Antibody Fv replacements against a bacterial YkoF putative domain protein

The target, a thiamin/hydroxymethyl pyrimidine-binding YkoF putative domain-containing protein: MSIITAQVSLYPLRQESIGPTIREAVRVFRRRGLNTRVGEMSTLVWGEEQAIFGALQEAFHQAAERGDTVMTVVLSNACPAPGHGSDPAPPGATK

The starting Fv, numbered sequentially along each chain: VH: QVQLVQSGAEVKKPGASVKVSCKASGYTFTSYSMVWVRQAPGQGLEWMGDLYPGDGDAFYSENFKGRVTMTRDTSTSTVYMELSSLRSEDTAVYYCARGPRSGAYLIHWGQGTLVTVSS VL: DIQMTQSPSSLSASVGDRVTITCQASQDIYNHLSWYQQKPGKAPKLLIYYADRLEDGVPSRFSGSGSGQDYTLTISSLQPEDFATYYCLQDFRTPYTFGQGTKLEIK

In silico complex, binder last:
């Protein structure tokens, strides 16, 4: 099992608010067992590689149903999990 | 080691509400979503929604039309599912299951709680 | 909502038979499909995840395959303990939905 980190930004085009889109994406990440930290410019997500890619796919599909959408993602296997999460990865995180 | 223990069977009349508890142990309660799935007698499985115990955010299937509410108590590591305006077709076994750390498949399930709605 | 249709709804088979059960999704689900076994009075047990990945502790006679909208669970040589009801679940898009189930009975 490998833990990877994704920096994710969603930009729904020609929409008045991005808040609901971000909240929905965070639900997707959590539902798939991923840790999230919402920042001012992007959301950090970390967890098992397969879960990351599955979550990105669902989140993009969901956002795209509302209209044209841009998602930017920076992936890394070299960054440690964000240190400000007070919970370590649970033992079950390794599958 | 992961254990989900649900409250006991309930018998209710139509129009009442039921609140089923699911007490979790063996893992960090606030780091995993808790999923609820029900199964009517002799029928299939139906996903009802989930709750993230870290902040209490819940997502409900539209199939329940605002009749379901999920809450948690982090001090007792317990999630609750309340279903209101009960109908006879709500007779089912209700399961809690812990959300996974990879994908949405469910490995750890509670023992199930039979709720019977009789007219 | 994504509808999951299992086939067949029930079947009878003998110990040693090769059994296949299919699930068809109403749209692409990109391998976000799992298979569960359920015996009477018990919670479902995960067998296969991500379409073709065997869960730890599940016998190797179980396998999954498929892509897109069409997925298959195969039991290569049926054993007495395999008589149960089998469900598929899509986890691509909420609401997550199960197939209606396939009851596998002893002939």
């Amino acid at each position: 099992m490998s833990i990877i980190t994704a920096q994710v930004s969603l930009y729904p085009l020609r929409q008045e608010s991005i808040g609901p889109t971000i909240r929905e994406a965070v639900r997707v990440f959590r539902r798939r067992g991923l840790n999230t930290r919402v920042g001012e410019m992007s959301t950090l997500v970390w967890g098992e590689e397969q879960a990351i890619f599955g979550a990105l796919q669902e989140a993009f599909h969901q956002a795209a149903e509302r209209g044209d959408t841009v998602m930017t993602v920076v992936l890394s296997n070299a960054c440690p999990a964000p240190g400000h999460g007070s919970d370590p990865a649970p033992p079950g995180a390794t599958k | 080691q992961v254990q989900l223990v649900q409250s006991g069977a309930e018998v209710k009349k139509p129009g009442a509400s039921v609140k089923v508890s699911c007490k979790a142990s063996g893992y960090t309660f606030t780091s995993y979503s808790m999923v609820w799935v029900r199964q009517a007698p002799g029928q299939g499985l139906e996903w009802m929604g989930d709750l993230y115990p870290g902040d209490g955010d819940a997502f409900y299937s539209e199939n329940f039309k605002g009749r379901v509410t999920m809450t948690r108590d982090t001090s007792t590591s317990t999630v609750y599912m309340e279903l209101s305006s009960l109908r006879s077709e709500d007779t089912a076994v209700y399961y809690c299951a812990r959300g996974p750390r990879s994908g949405a498949y469910l490995i750890h399930w509670g023992q199930g709680t039979l709720v019977t709605v009789s007219s | 909502d994504i509808q999951m249709t299992q086939s067949p709804s029930s079947l009878s088979a003998s110990v040693g038979d090769r059994v296949t059960i299919t699930c068809q999704a109403s749209q692409d689900i990109y391998n976000h499909l799992s298979w569960y076994q359920q015996k009477p009075g018990k919670a479902p047990k995960l067998l296969i995840y991500y379409a073709d990945r065997l869960e730890d502790g599940v016998p190797s006679r179980f396998s999954g395959s498929g892509s897109g909208q069409d997925y298959t669970l195969t039991i290569s040589s049926l054993q007495p303990e395999d008589f149960a009801t089998y469900y598929c679940l899509q986890d691509f898009r909420t609401p997550y939905t199960f197939g209606q189930g396939t009851k596998l009975e002893i002939k």

All structures and changes in binding are computed predictions, unconfirmed by measurement.

Step 1. VH S31 hydrogen-bonds to target D87, VH Y52 rests against target R30, and VH D57 forms a salt bridge with target R27. Do VH S31T, Y52Q and D57N improve on the parent, meaning the best design so far?

Result: No, they are a large predicted step backward, and the starting design remains the parent. No reliable binding pose emerges. Removing a ring and a negative charge beside arginines may be costly.

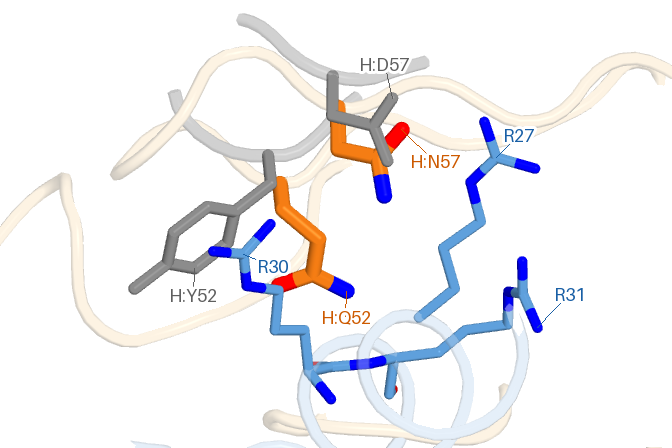
VH Y52Q and D57N overlaid on the parent's pose near target R27, R30 and R31, with old side chains gray, new ones orange and target residues blue. Only one of the repeated predictions is pictured each time, with dashes for its possible hydrogen bonds; a bond that most other predictions lack is treated as absent in the text.

Step 2. VH S33 grazes target R30 and R31, while VH S102 lies against target E48. Would VH S33Q and S102D be worth keeping?

Result: No, predicted binding declines sharply, and both are dropped. The model cannot place this variant with confidence. Aspartate may be repelled by the similarly charged target E48.

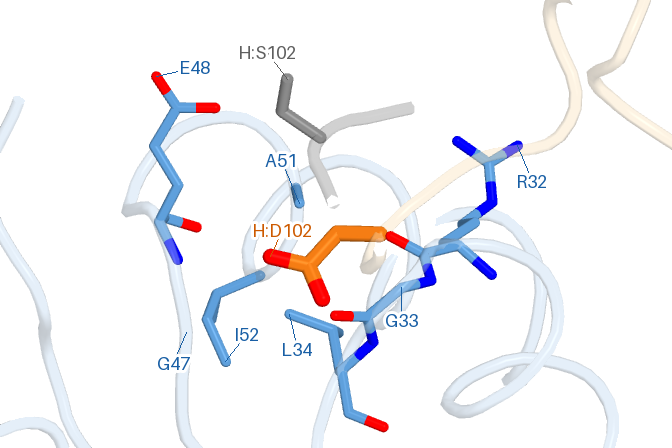
VH S102D overlaid on the parent's pose near target G33, L34 and E48.

Step 3. VH D50 forms a salt bridge with target R31, VL Y50 hydrogen-bonds to target Q50, and VL R93 pairs with target E65. Do VH D50E, VL Y50Q and VL R93A make a better binder?

Result: No, a far worse one is predicted, with no dependable pose. The parent stands. Glutamate keeps the charge but may be too long for the VH D50 site, though either VL replacement could contribute.

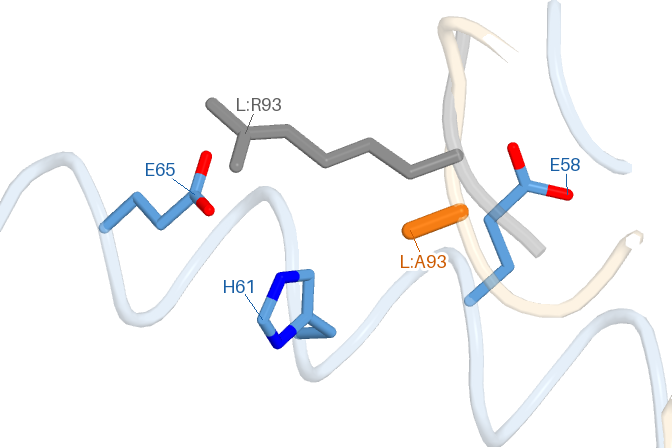
VL R93A with target E58, H61 and E65.

Step 4. VH D55 makes a salt bridge to target R30, and VH S102 adjoins target E48. Should VH D55R and S102F be avoided?

Result: Yes, modelled binding drops steeply, and neither is kept. The pose is uncertain. The charge reversal probably turns attraction to target R30 into repulsion, and phenylalanine may crowd the serine's site.

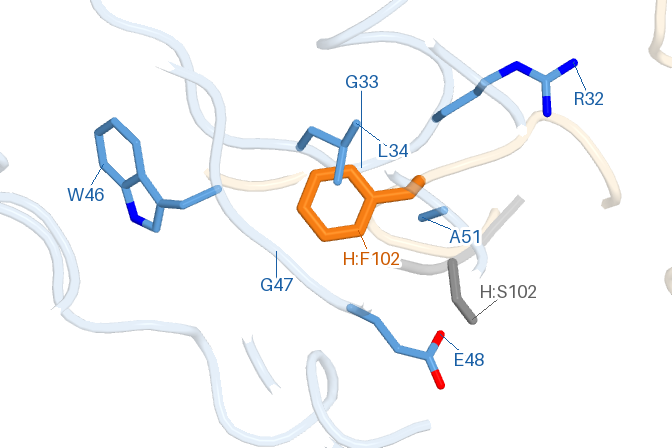
VH S102F overlaid on the parent's pose near target L34, W46 and E48.

Step 5. VH A58 brushes target R27, and VH P100 lightly contacts target R31, R32 and G33. Are VH A58E and P100Y a help, a hindrance or neither?

Result: A major predicted hindrance, so the parent is unchanged. No convincing complex appears. Such faint contacts explain little, although proline may help shape CDR-H3.

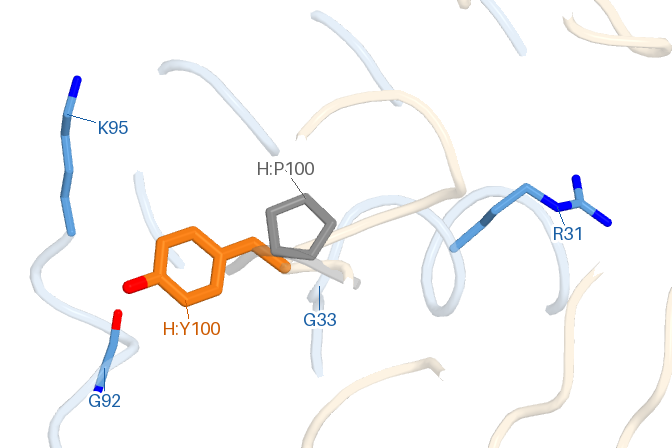
VH P100Y overlaid on the parent's pose near target R31 and G33.

Step 6. VH S102 meets target E48, and VH G103 skims target R31, R32 and A51. VL Y96 lies against target R31 and hydrogen-bonds to target E58. Do VH S102D, VH G103Y and VL Y96N improve on the parent?

Result: No, they are a predicted step backward and are discarded. The variant has no trustworthy pose. Charge repulsion, crowding at the glycine or the shorter reach of asparagine could each be responsible.

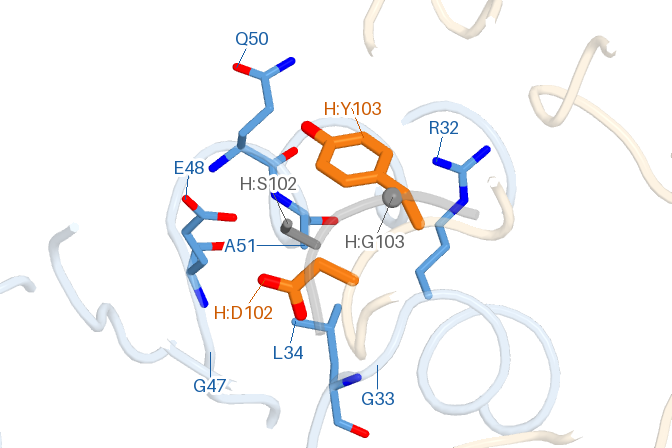
VH S102D and G103Y overlaid on the parent's pose near target R32, E48 and A51.

Step 7. VH F59 covers target R27 and R31, VH R98 has no lasting contact, and VL F92 sits against target Q57 and H61. Would VH F59G, VH R98Q and VL F92N be worth adopting?

Result: No, computed binding falls greatly, and the parent stays. The pose is unresolved. Losing both aromatic rings plausibly strips away useful packing surface.

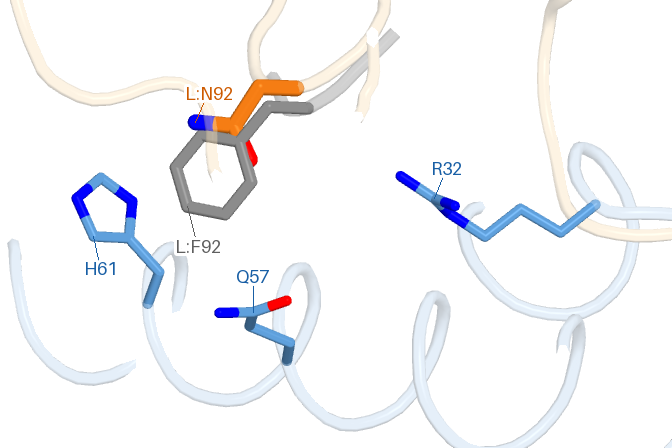
VL F92N overlaid on the parent's pose near target Q57 and H61.

Step 8. VH D50 pairs with target R31, and VH G103 grazes target R31, R32 and A51. VL H32 hydrogen-bonds to target R32 and Q57 and rests on target G54. Do VH D50N, VH G103R and VL H32F make a better binder?

Result: No, a much worse one is predicted, and none is retained. No clear pose emerges. The likely problems are a lost salt bridge, added positive charge among arginines and a ring that lacks histidine's hydrogen-bonding nitrogens.

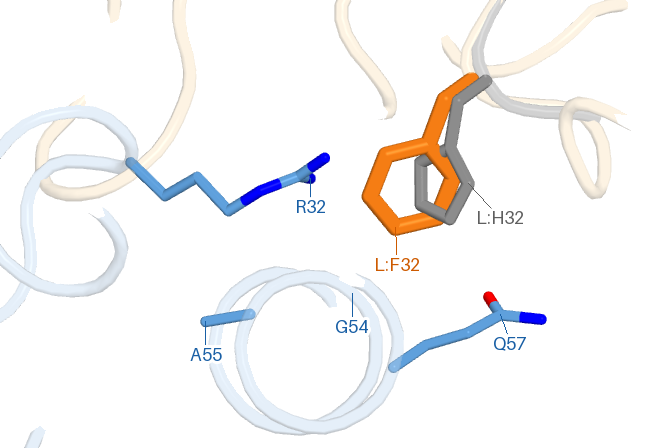
VL H32F overlaid on the parent's pose near target R32, G54 and Q57.

Step 9. VL Y50 leans on and hydrogen-bonds to target Q50, while VL R93 forms a salt bridge with target E65. Should VL Y50G and R93S be avoided?

Result: No, they boost predicted binding, and this variant becomes the parent. VL G50 makes no stable contact, and VL S93 only brushes target E58 and H61. However, VL R53 takes over both interactions with target Q50, and VL Y96 now nestles against target E58. Smaller side chains may let their neighbors fit better. Both original residues prove dispensable here, which points suspicion at VH D50E in step 3.

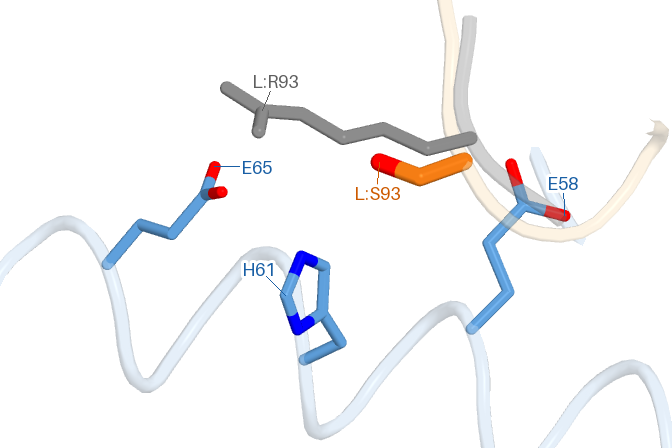
VL R93S with target E58, H61 and E65.

Step 10. VH Y52 rests against target R30, and the backbone of VL D91 hydrogen-bonds to target R32. Do VH Y52F and VL D91Y help or hinder?

Result: They are a predicted hindrance, so the step 9 parent stays. Both positions keep their contacts, and VL Q27 gains a hydrogen bond to target H61. But VL H32 loses its bond to target Q57, and VL R53 no longer packs against target Q50. These indirect losses may outweigh the gain.

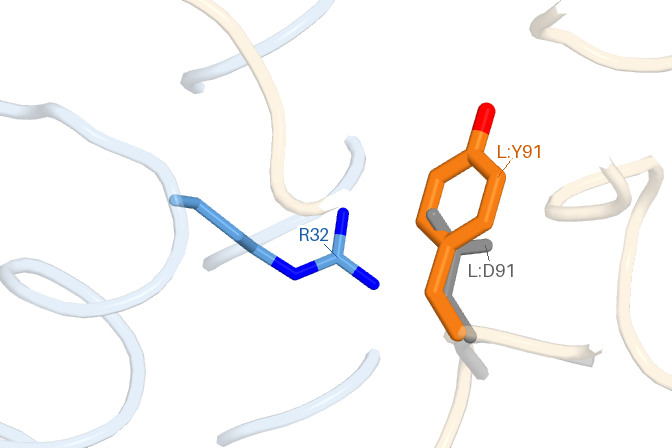
VL D91Y with target R32.

Step 11. VH S33 skims target R30 and R31, VH R101 now lies against target P90, and VH A104 grazes target R31 and R32. Do VH S33A, R101S and A104T improve on the parent?

Result: No, they are a large predicted setback and are dropped. The model finds no secure placement. Branched threonine might crowd the target arginines, but the contacts do not identify a cause.

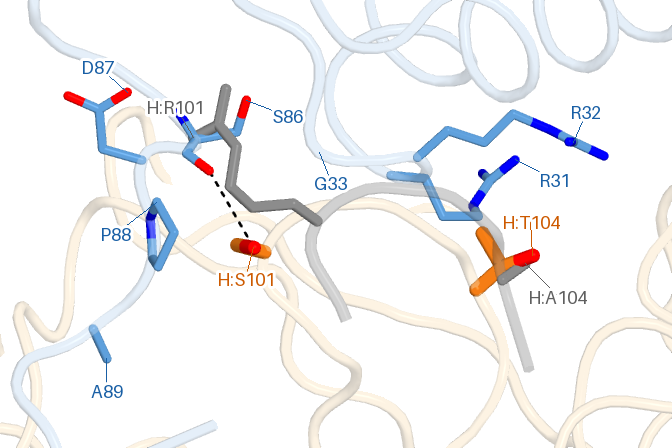
VH R101S and A104T with target R31, R32, G33 and P88.

Step 12. VH S33 lightly contacts target R30 and R31, VH Y52 adjoins target R30, and VH L106 makes no consistent contact. Would VH S33M, Y52F and L106D be worth keeping?

Result: Yes, predicted binding improves, and all three enter the parent. In a shifted pose, VH M33 settles against target R30 and R31, VH F52 stays on target R30, and VH D106 still has no regular partner. VH P100 gains packing with target R32, and VH S102 forms a backbone-to-backbone hydrogen bond with target G33. Flexible, nonpolar methionine may suit the arginines' hydrocarbon stems better than glutamine or alanine, though its contribution is not isolated.

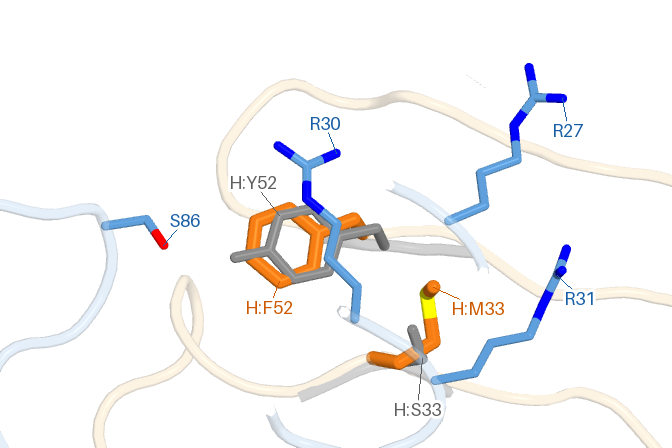
VH S33M and Y52F with target R27, R30 and R31.

Step 13. VH Y27 has no persistent contact, while VH D55 pairs with target R30. Do VH Y27T and D55W make a better binder?

Result: No, a far worse one is predicted, leaving the step 12 parent in place. The pose is unreliable. Tryptophan cannot form the salt bridge, and losing tyrosine might disturb CDR-H1.

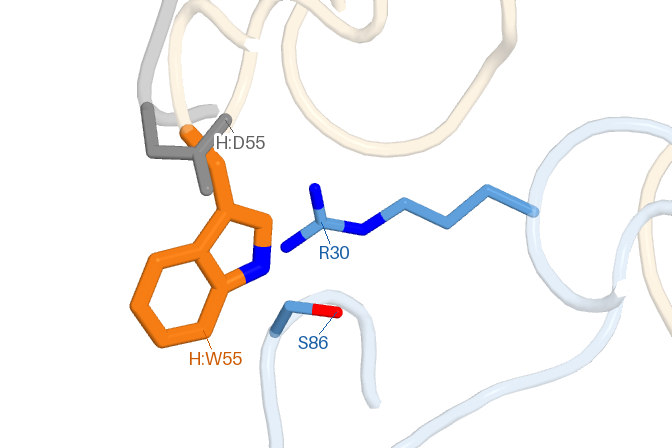
VH D55W overlaid on the parent's pose near target R30 and S86.

Step 14. VH T28 makes no steady contact, and VH D55 holds its salt bridge to target R30. Should VH T28M and D55E be avoided?

Result: Yes, expected binding drops heavily, and both are set aside. No credible pose is found. Glutamate preserves the charge, so aspartate's shorter length may matter, unless VH T28M is responsible.

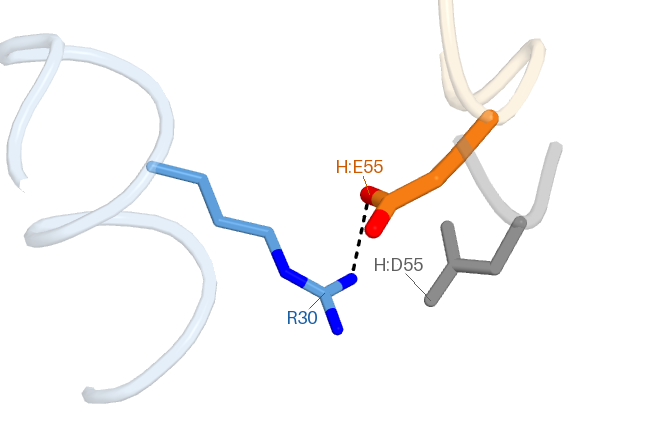
VH D55E with target R30.

Step 15. VH R101 now only brushes target G33, N35 and P88, and the VL D91 backbone bonds to target R32. What is the verdict on VH R101S and VL D91Y?

Result: A predicted help, and both join the parent. The pose shifts, with VH S101 grazing target R32 and G33. VL Y91 keeps the backbone bond and adds packing against target R32, plausibly because aromatic rings suit arginine. VH S102 gains packing with target G33, as does VL F92 with target E58. VH P100 loses its packing with target R32, and VL H32 its bond to target Q57. Each replacement appeared in an earlier losing variant, so context seems to matter.

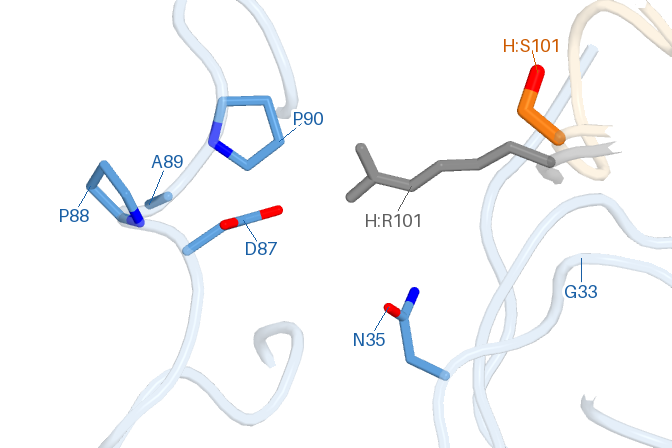
VH R101S with target G33, N35 and P88.

Step 16. VH M33 lies along target R30 and R31, VH D55 pairs with target R30, and VL H32 packs and hydrogen-bonds with target R32 and G54. Do VH M33E, VH D55E and VL H32Q improve on the parent?

Result: No, they are a large predicted step backward, and the step 15 parent stays. The complex is poorly defined. Negative charge alone seems insufficient near these arginines, and glutamine may not reproduce histidine's fit.

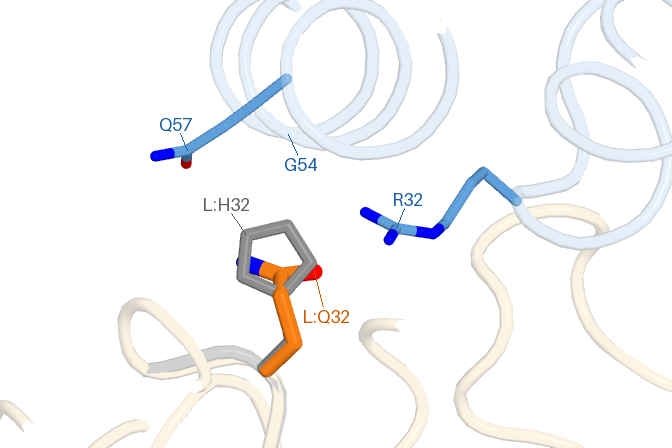
VL H32Q overlaid on the parent's pose near target R32, G54 and Q57.

Step 17. VH A58 skims target R27, and VL Y30 rests on target Q57. VL Y96 packs against target R31 and E58, hydrogen-bonding to the latter. Would VH A58Y, VL Y30P and VL Y96R be worth adopting?

Result: No, predicted binding declines greatly, and none is kept. The pose remains in doubt. The new arginine could attract target E58 but may repel target R31, while proline may distort CDR-L1.

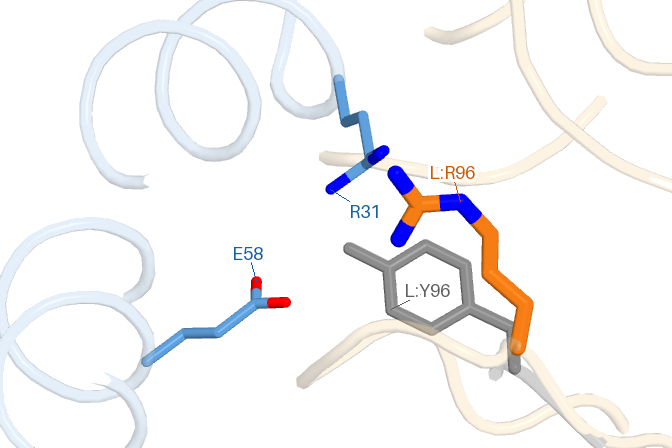
VL Y96R overlaid on the parent's pose near target R31 and E58.

Step 18. VH D57 pairs with target R27, VL F92 covers target Q57, E58 and H61, and VL S93 grazes target E58, H61 and E65. Do VH D57Q, VL F92K and VL S93Y make a better binder?

Result: No, a much worse one is predicted, and the parent stands. No firm pose emerges. As in steps 1 and 7, losing the salt bridge or the phenylalanine ring is a plausible cause.

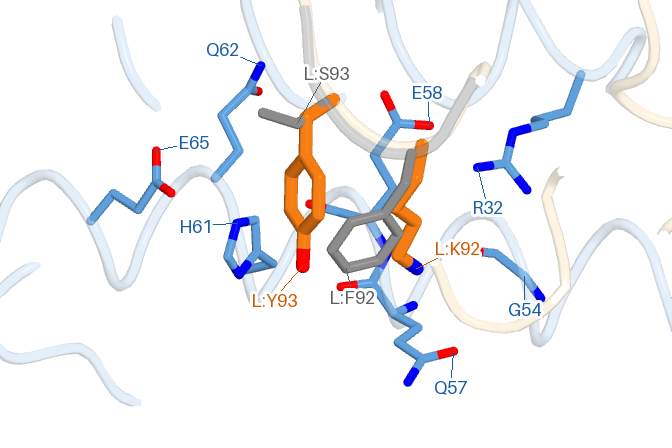
VL F92K and S93Y overlaid on the parent's pose near target Q57, E58, H61 and E65.

The best design overall comes from step 15 and carries VH S33M, Y52F, R101S and L106D with VL Y50G, D91Y and R93S. It is predicted to bind far better than the start, with moderate confidence in the modelled interface.

Its sequence: VH: QVQLVQSGAEVKKPGASVKVSCKASGYTFTSYMMVWVRQAPGQGLEWMGDLFPGDGDAFYSENFKGRVTMTRDTSTSTVYMELSSLRSEDTAVYYCARGPSSGAYDIHWGQGTLVTVSS VL: DIQMTQSPSSLSASVGDRVTITCQASQDIYNHLSWYQQKPGKAPKLLIYGADRLEDGVPSRFSGSGSGQDYTLTISSLQPEDFATYYCLQYFSTPYTFGQGTKLEIK

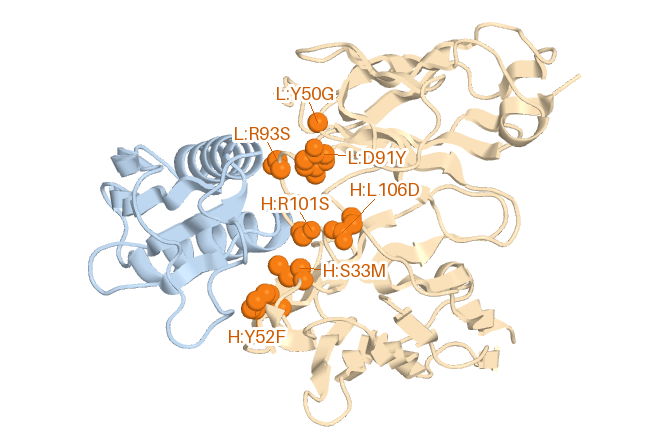
The final complex, with the target pale blue, the binder pale orange and side chains that differ from the start as orange spheres.

The predictions favor meeting the target's helical arginines with both charge and packing. Aspartates at VH 57, 55 and 50 pair with target R27, R30 and R31, respectively, while nonpolar VH M33, F52 and F59 lie against the same arginines. Target R32 takes a ring and hydrogen bonds from VL H32 and Y91. Along the helix bearing target Q57, E58 and H61, the predictions favor aromatic VL Y30, F92 and Y96, with the last also hydrogen-bonding to target E58.

Small residues appear to suit VH 101 to 104, VL 93 and VL 50, where glycine leaves target Q50 to VL R53. The predictions disfavor neutralizing, reversing or lengthening the three aspartates, removing the central rings, adding positive charge beside the target arginines, and putting acid or bulk at VH 102. Every replacement was tested alongside others, so these preferences remain inferences.